The target is a protein from Hahella annotated as "Thiol-disulfide isomerase and thioredoxins".

Target sequence: MRTFKLYGTLGCHLCDLAEEVINDVLEANPDALNFITLAKVDISDSDDLMTAYAERIPVLACAETQAELAWPFDHQAFVNFLNQNLR

Starting binder sequence: SKFNKEYLYYLLLKEGLDITPEIFRVIAKIAIKVAKKKGLDPDTEEFFREVYKLSIKIWKRMNAPP

Modelled complex:
Amino acid sequence: MRTFKLYGTLGCHLCDLAEEVINDVLEANPDALNFITLAKVDISDSDDLMTAYAERIPVLACAETQAELAWPFDHQAFVNFLNQNLR
Amino acid sequence: SKFNKEYLYYLLLKEGLDITPEIFRVIAKIAIKVAKKKGLDPDTEEFFREVYKLSIKIWKRMNAPP
Repeated sequence: MRTFKLYGTLGCHLCDLAEEVINDVLEANPDALNFITLAKVDISDSDDLMTAYAERIPVLACAETQAELAWPFDHQAFVNFLNQNLR
Repeated sequence: SKFNKEYLYYLLLKEGLDITPEIFRVIAKIAIKVAKKKGLDPDTEEFFREVYKLSIKIWKRMNAPP
């Protein structure tokens, strides 16, 4: 089980677009949810997250590998990122 | 001499940012934290200018074209 975090905040249009790409993929591939969890994380809740991501949101990260996928990304880039971080 | 959040919001609106009070509070919180991390003294004009610049950058990132 791998943990993916989408870093963003309130009012971020690009963050909404990133979530849309992710949801499209997961709706088309529901079995992926047997192997991953996805959490949205508001960077404004943490001093460290604010200083790390203020000008870079949205960023998708794998908690276990610490790999990051920065916006822009499309459906295929997200799928590739998942596969790279499942093992 | 003291940081004026209301004046900051006024300037951001005057710059043309379509920003609600709710989103402004989030952006300002982030910009202030980043400016403090850089070691700027909140009681200075330099701090205000940095927060203003960061607020614009953060808003522009949040609303950038896809």

The structures and binding outcomes here are all computed, so experiments might show something different.

The first mutant combines I23L and I30T in the binder's second helix with R61A in its third, and it is a far poorer predicted binder than the starting design. Before these changes, Ile23 rests against the target's Gly11, and Ile30 fits among the target's Ile43, Ser44, Met50 and Ala54. Arg61 lies against the target's Leu14 and hydrogen bonds to the target backbone at Arg56, Ile57 and Trp71. The mutant cannot be placed reliably on the target. Threonine brings a polar group to a largely hydrophobic patch, and alanine cannot make side-chain hydrogen bonds, so either may contribute, but no change is tested alone. The starting design stays.

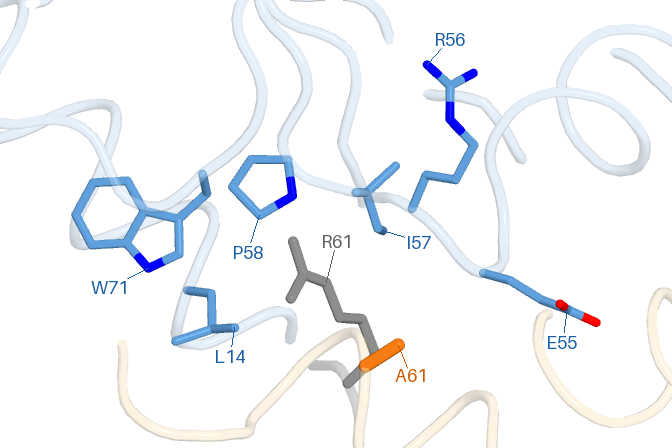
R61A near the target's Leu14, Arg56, Ile57 and Trp71, with the old side chain in gray, the new one in orange and target residues in blue. In every panel, a dashed line is a polar contact in that particular model; a bond that most other predictions lack is treated as absent in the text.

With I23V alone, predicted affinity increases over the starting design. Isoleucine at this second-helix position contacts the target's Gly11, while valine contacts both Gly11 and its neighbor Leu10. Valine is still hydrophobic and beta-branched but has one carbon fewer, which may let the helix settle more snugly against this target loop. This mutant becomes the best design so far, and Val23 is carried forward.

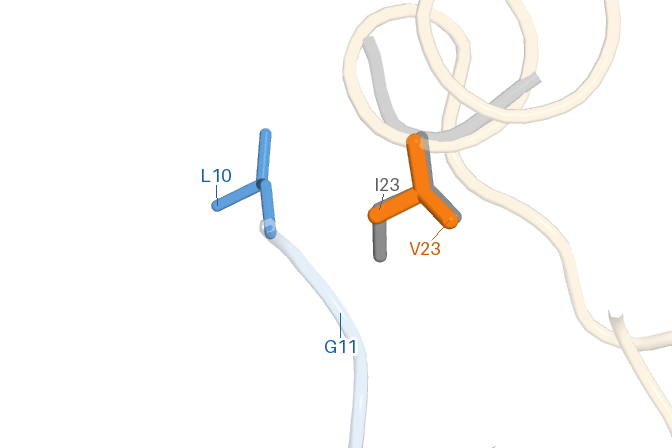
I23V beside the target's Leu10 and Gly11.

K5E, in the binder's first helix, makes the modelled interaction much weaker. Neither lysine nor glutamate holds a lasting contact with the target, and elsewhere the binder's Ile30 loses touch with the target's Ser44. Reversing a charge could disturb the binder's own electrostatics, but the contacts do not explain so large a drop. Lys5 stays.

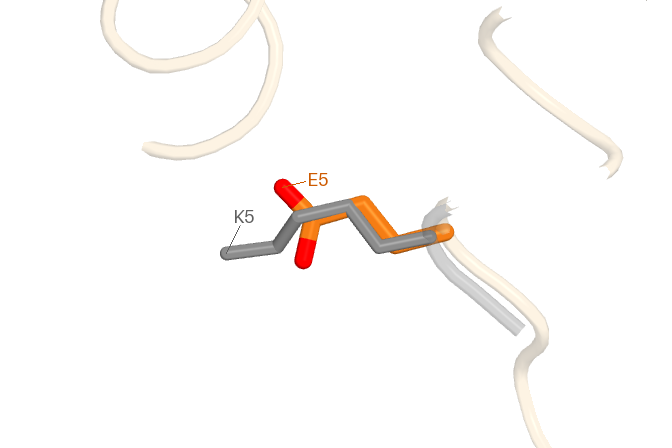
K5E on the binder, with no target residue near enough to draw.

The M62L mutant, changed in the third helix, underperforms the best design so far by a wide margin in silico. Met62 nestles against the target's Thr9, Gly11 and Cys12, while its backbone hydrogen bonds to the target backbone at His13 and Leu14. With leucine, no dependable bound arrangement emerges. Both side chains are hydrophobic, so the likely difference is shape: branched leucine may fit poorly where slender, flexible methionine follows the loop. The change is dropped.

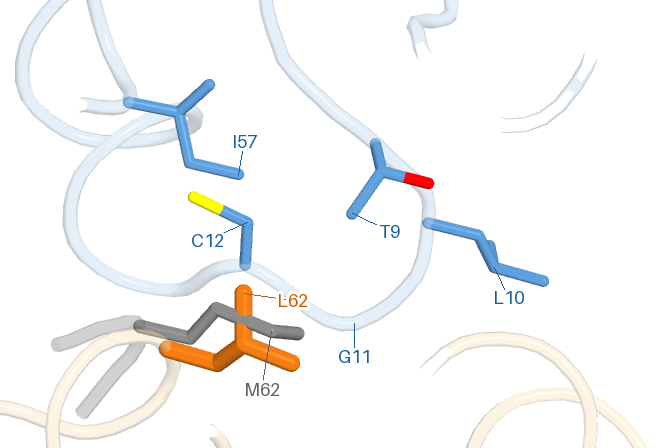
M62L by the target's Thr9, Gly11, Cys12 and Ile57.

V26H and I30V in the second helix come together with K57S in the third, and predicted affinity decreases sharply. In the best design so far, Val26 sits against the target's Thr9 and Leu10, Ile30 covers the target patch around Ile43 and Met50, and Lys57 only grazes the target's Glu55. The mutant's placement is too uncertain to give new contacts. A larger, more polar histidine and a shorter valine could both spoil the second helix's hydrophobic fit, though the effects cannot be separated. None of the changes is kept.

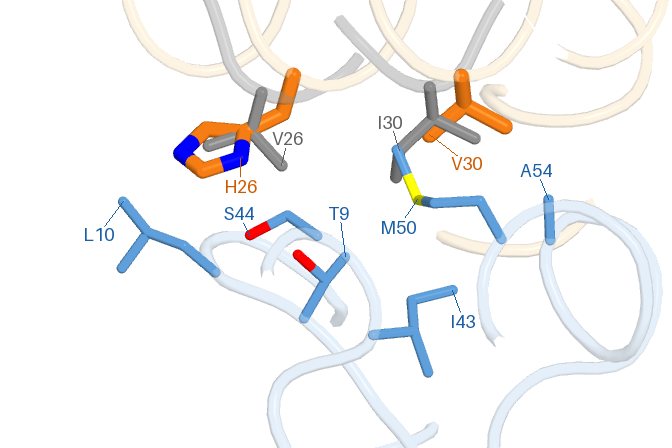
I30V and V26H with the target's Thr9, Leu10, Ile43, Ser44, Met50 and Ala54.

A mutant carrying K33M in the second helix and K57Y and I58Y in the third is a much poorer predicted binder. Lys33 normally lies along the target's Asp47 and Met50 and forms a salt bridge with Asp47. Lys57 skims the target's Glu55, and Ile58 meets the target's Ala54. The mutant has no trustworthy position on the target. Methionine removes a charge and the tyrosines add bulky rings that may crowd the interface, but which matters most is unresolved. The best design so far is unchanged.

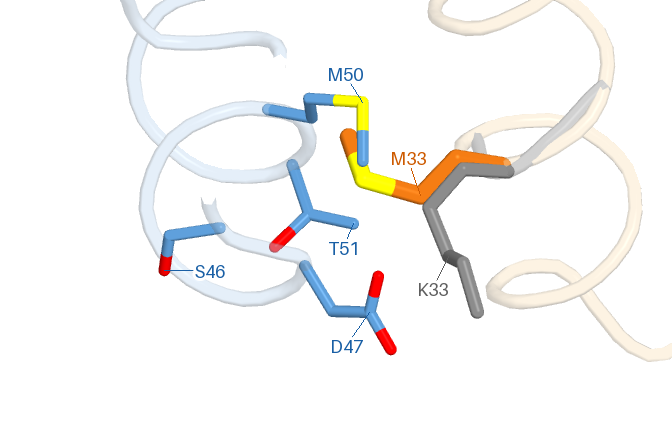
K33M near the target's Asp47, Met50 and Thr51, with the mutant overlaid on the earlier design's pose.

V23A shortens the second-helix side chain at position 23, and the modelled interaction gets far weaker. Val23 touches the target's Leu10 and Gly11, whereas the alanine mutant fails to settle into a clear binding mode. A lone methyl group is probably too small to fill the space against the loop. Since valine also outperforms isoleucine in silico, this site appears to have a narrow size preference. Val23 remains.

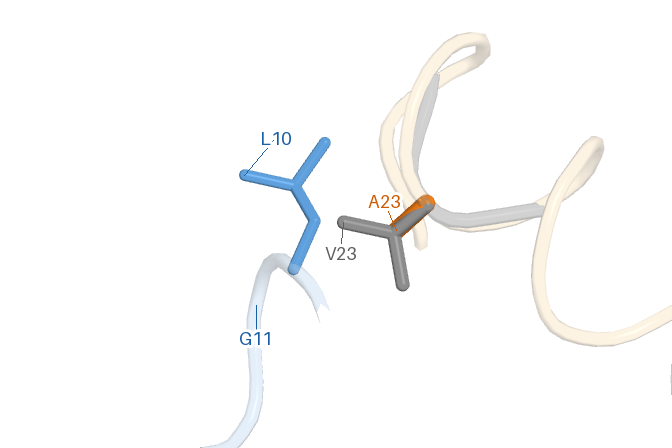
V23A next to the target's Leu10 and Gly11.

K33T in the second helix, with K57R and R61N in the third, gives a mutant that outperforms the best design so far in silico. Thr33 still touches the target's Asp47 and Met50, although the salt bridge is gone. Arg57 now lies against the target's Glu55 and forms a salt bridge with it, where lysine hardly made contact. Asn61 gives up arginine's contacts with the target's Leu14, Arg56 and Trp71, but touches Glu55 and hydrogen bonds to the target backbone at Glu55 and Ile57.

Nearby, the binder's Met62 gains contact with the target's Ile57, and its Asn63 bonds to the target backbone at Gly11 and His13. The binder's Ile30 and Pro66 let go of the target's Ser44 and Leu17, respectively. The new charge pair is a plausible source of the gain, but no single change can be credited. All three are carried forward.

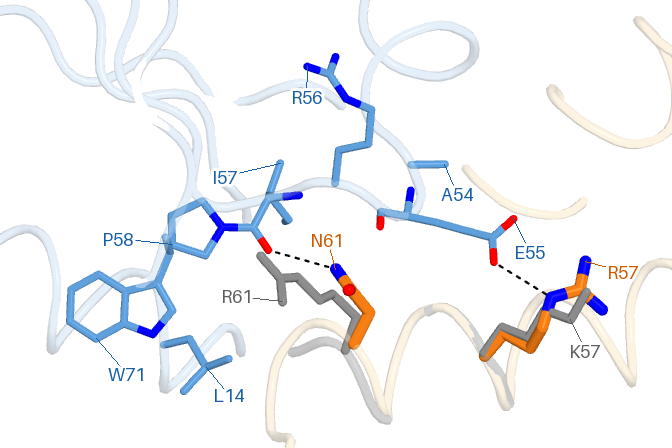
R61N and K57R among the target's Leu14, Glu55, Arg56, Ile57 and Trp71.

When E22R, I30V and T33N are made together along the second helix, predicted affinity decreases steeply. Beforehand, Glu22 just brushes the target's Leu10, Ile30 presses on the target's Ile43, Met50 and Ala54, and Thr33 meets the target's Asp47 and Met50. Afterward there is no reliable complex to inspect. Every mutant that replaces Ile30 has fared badly, which suggests that the patch needs isoleucine's full hydrophobic bulk, although other changes accompany it each time. The mutant is set aside.

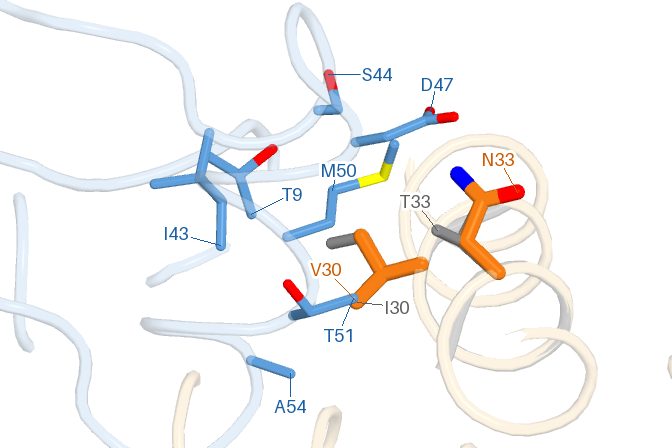
I30V and T33N near the target's Ile43, Asp47, Met50 and Ala54, with the mutant overlaid on the earlier design's pose.

N4D, in the loop at the start of the binder, leaves predicted affinity about the same. Neither asparagine nor aspartate keeps a contact with the target, so the added negative charge probably sits too far from the interface to matter. Asn4 is retained.

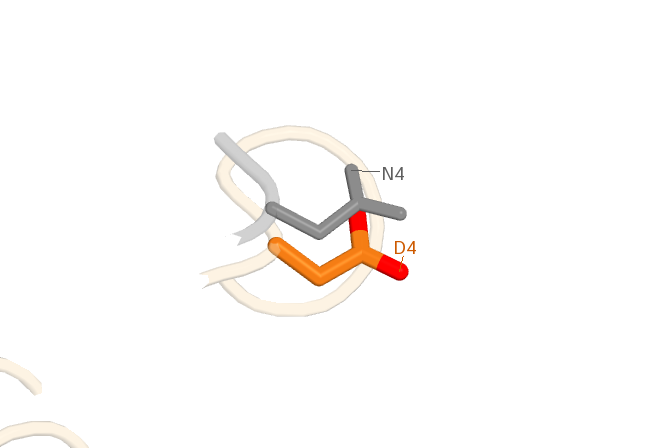
N4D on the binder, with no target residue within drawing range.

The third-helix mutant W59F performs about as well in silico as the best design so far. Neither aromatic ring engages the target consistently. The binder's Ile30 regains the target's Ser44, while its Asn61 stops packing against the target's Glu55 and loses its bond to the target backbone at Ile57. These indirect shifts seem to have little net effect, and Trp59 stays.

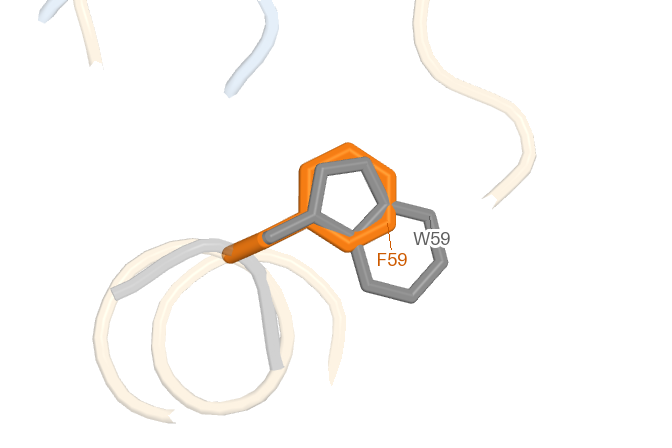
W59F on the binder, with no target residue close enough to show.

With T33H in the second helix, the modelled interaction is essentially as strong as before. Histidine keeps threonine's contacts with the target's Asp47 and Met50 and adds hydrogen bonds to the target's Thr51 and the Asp47 backbone. The binder's Ile30 picks up the target's Ser44, but its Lys37 loses the target's Thr51. New hydrogen bonds need not bring a net gain, perhaps because polar groups must shed water to form them. Thr33 is kept.

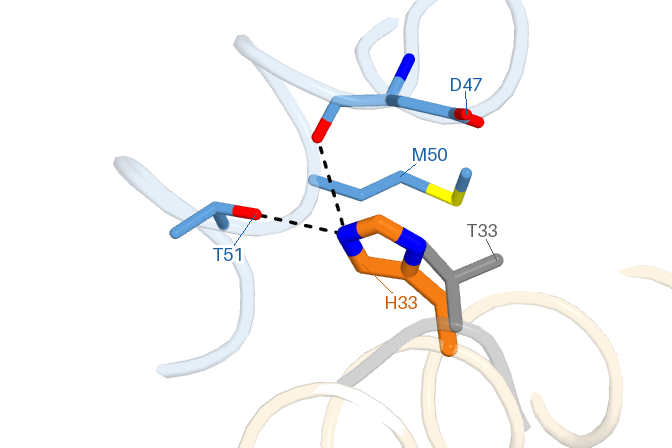
T33H against the target's Asp47, Met50 and Thr51.

N61R returns the starting residue to this third-helix position and yields a better predicted binder. Asparagine bonds to the target backbone at Glu55 and Ile57, whereas arginine reaches it at Arg56, Ile57 and Trp71 and also leans on the target's Leu14. The binder's Pro66 recovers the target's Leu17. In exchange, the binder's Met62 leaves the target's Ile57, and its Asn63 loses its bonds to the target's Gly11 and His13.

Arginine's long chain ends in a broad group of hydrogen-bond donors, which probably suits backbone carbonyls spread over separate target loops. The result also suggests that the earlier triple mutant gained from K33T, K57R or both, in spite of R61N. This is now the best design so far, with Val23, Thr33, Arg57 and Arg61.

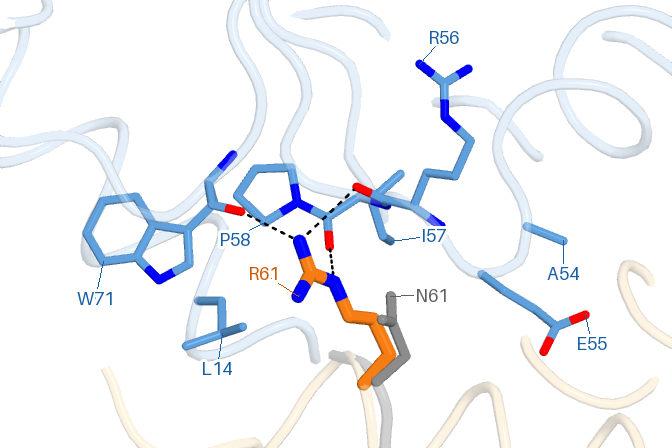
N61R with the target's Leu14, Glu55, Arg56, Ile57 and Trp71.

M62H, in the third helix, makes no appreciable difference to predicted affinity. Histidine preserves the backbone hydrogen bonds to the target's His13 and Leu14 and the contact with Cys12. It trades the target's Thr9 and Gly11 for Ile57 and a bond to the Ala54 backbone. The binder's Arg61 shifts from the target's Leu14 and Trp71 toward Glu55, and its Asn63 bonds to the target backbone at Gly11. A flat ring that can hydrogen bond apparently finds an alternative fit that leucine does not. Met62 stays.

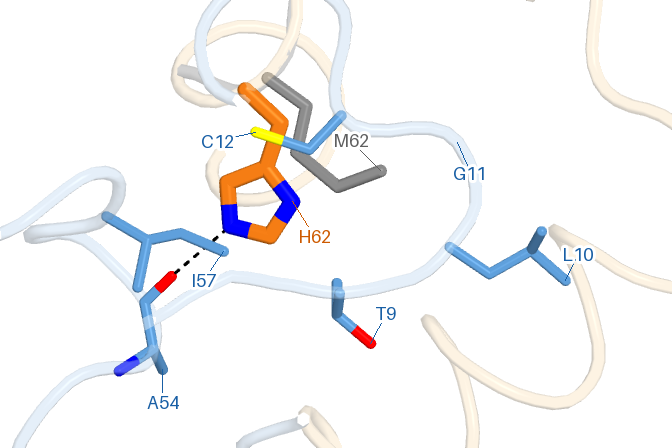
M62H among the target's Thr9, Gly11, Cys12, Ala54 and Ile57.

Combining I58L and R61Y in the third helix with A64V in the loop after it makes the modelled interaction much weaker. Leu58 contacts the target's Ala54 as isoleucine does. Tyr61 lies along the target's Glu55, Arg56 and Ile57 and keeps the backbone bonds to the latter two, but lacks arginine's reach to Leu14 and Trp71. Val64 loses alanine's faint contact with the target's Leu14.

The binder's Met62 also moves from the target's Thr9 and Gly11 to Ile57, its Arg57 no longer packs against the target's Glu55, and its Asn63 gains a bond to the target backbone at Gly11. The rigid tyrosine may displace its neighbors, though the other changes could share the responsibility. None is adopted.

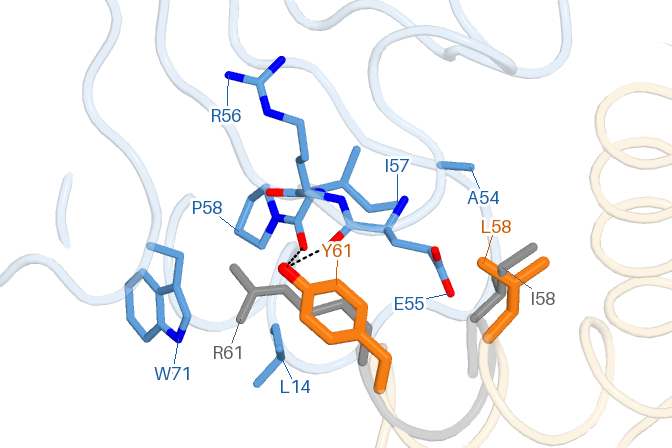
R61Y and I58L near the target's Leu14, Ala54, Glu55, Arg56, Ile57 and Trp71.

The mutant with I58L, R61F and M62L, all in the third helix, underperforms severely in silico. It replaces the side chains that meet the target's Ala54, its backbone at Arg56, Ile57 and Trp71, and its loop around Gly11, and no convincing complex results. Phenylalanine cannot supply arginine's side-chain hydrogen bonds, but M62L is already very damaging alone, so little can be concluded about the other two changes. The best design so far stands.

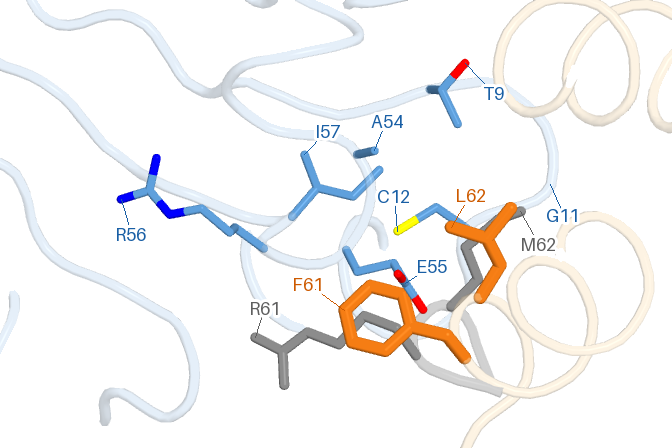
M62L and R61F beside the target's Thr9, Gly11, Cys12, Glu55, Arg56 and Ile57.

After V34W in the second helix, predicted affinity decreases greatly. Val34 sits at the very edge of contact with the target's Met50, Thr51 and Ala54. Tryptophan does reach Thr51, and the binder's Ala64 gains the target's Leu14. However, the binder's Arg57 and Ile58 stop packing against the target's Glu55 and Ala54, respectively, and its Arg61 loses the bond to the target backbone at Trp71. The large ring may act as a wedge that shifts the third helix off its contacts. Val34 is retained.

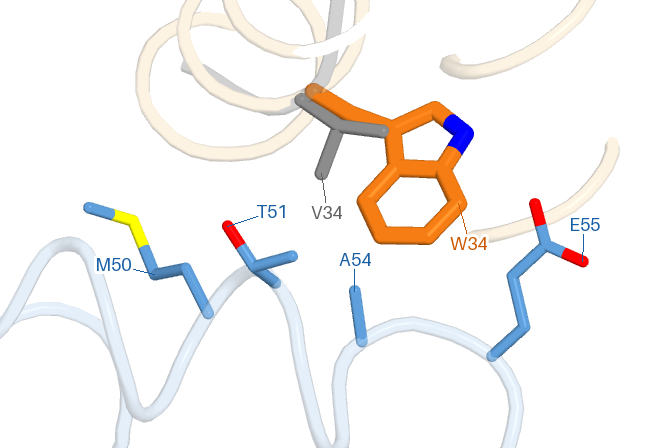
V34W facing the target's Met50, Thr51, Ala54 and Glu55.

The best design overall is the one reached with N61R. It differs from the start by I23V, K33T and K57R, is a far better predicted binder, and has a confidently modelled interface.

Final binder sequence: SKFNKEYLYYLLLKEGLDITPEVFRVIAKIAITVAKKKGLDPDTEEFFREVYKLSIRIWKRMNAPP

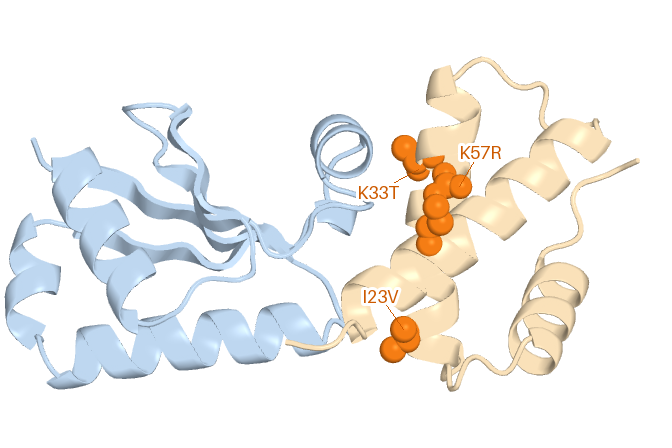
The whole final complex, with the target in pale blue, the binder in pale orange and the side chains that differ from the start as orange spheres.

Against this target, the predictions favor a second helix with closely fitted, medium-sized hydrophobic side chains. The binder's Val23 and Val26 meet the target loop from Thr9 to Gly11, and its Ile30 covers the target's Ile43, Met50 and Ala54. The preference for valine at 23 is shown by single changes, while the evidence for 26 and 30 comes only from combined ones. Binder position 33 accepts threonine or histidine beside the target's Asp47 and Met50, flanked by Lys29 at the target's Ser44 and Met50 and Lys37 at its Thr51.

On the third helix, the predictions favor arginine at 61 to hydrogen bond with the target's loop backbone, and methionine or histidine at 62, where the binder's backbone pairs with that of the target's His13 and Leu14. The favored design also has Ile58 on the target's Ala54 and Arg57 paired with the target's Glu55, although the benefit of Arg57 is never separated from that of Thr33. The clearest things to avoid are alanine at binder position 23, tryptophan at 34, leucine at 62 and, for reasons the contacts leave open, glutamate at 5. Alanine or an aromatic ring at 61 is also suspect, though each is seen only alongside other changes.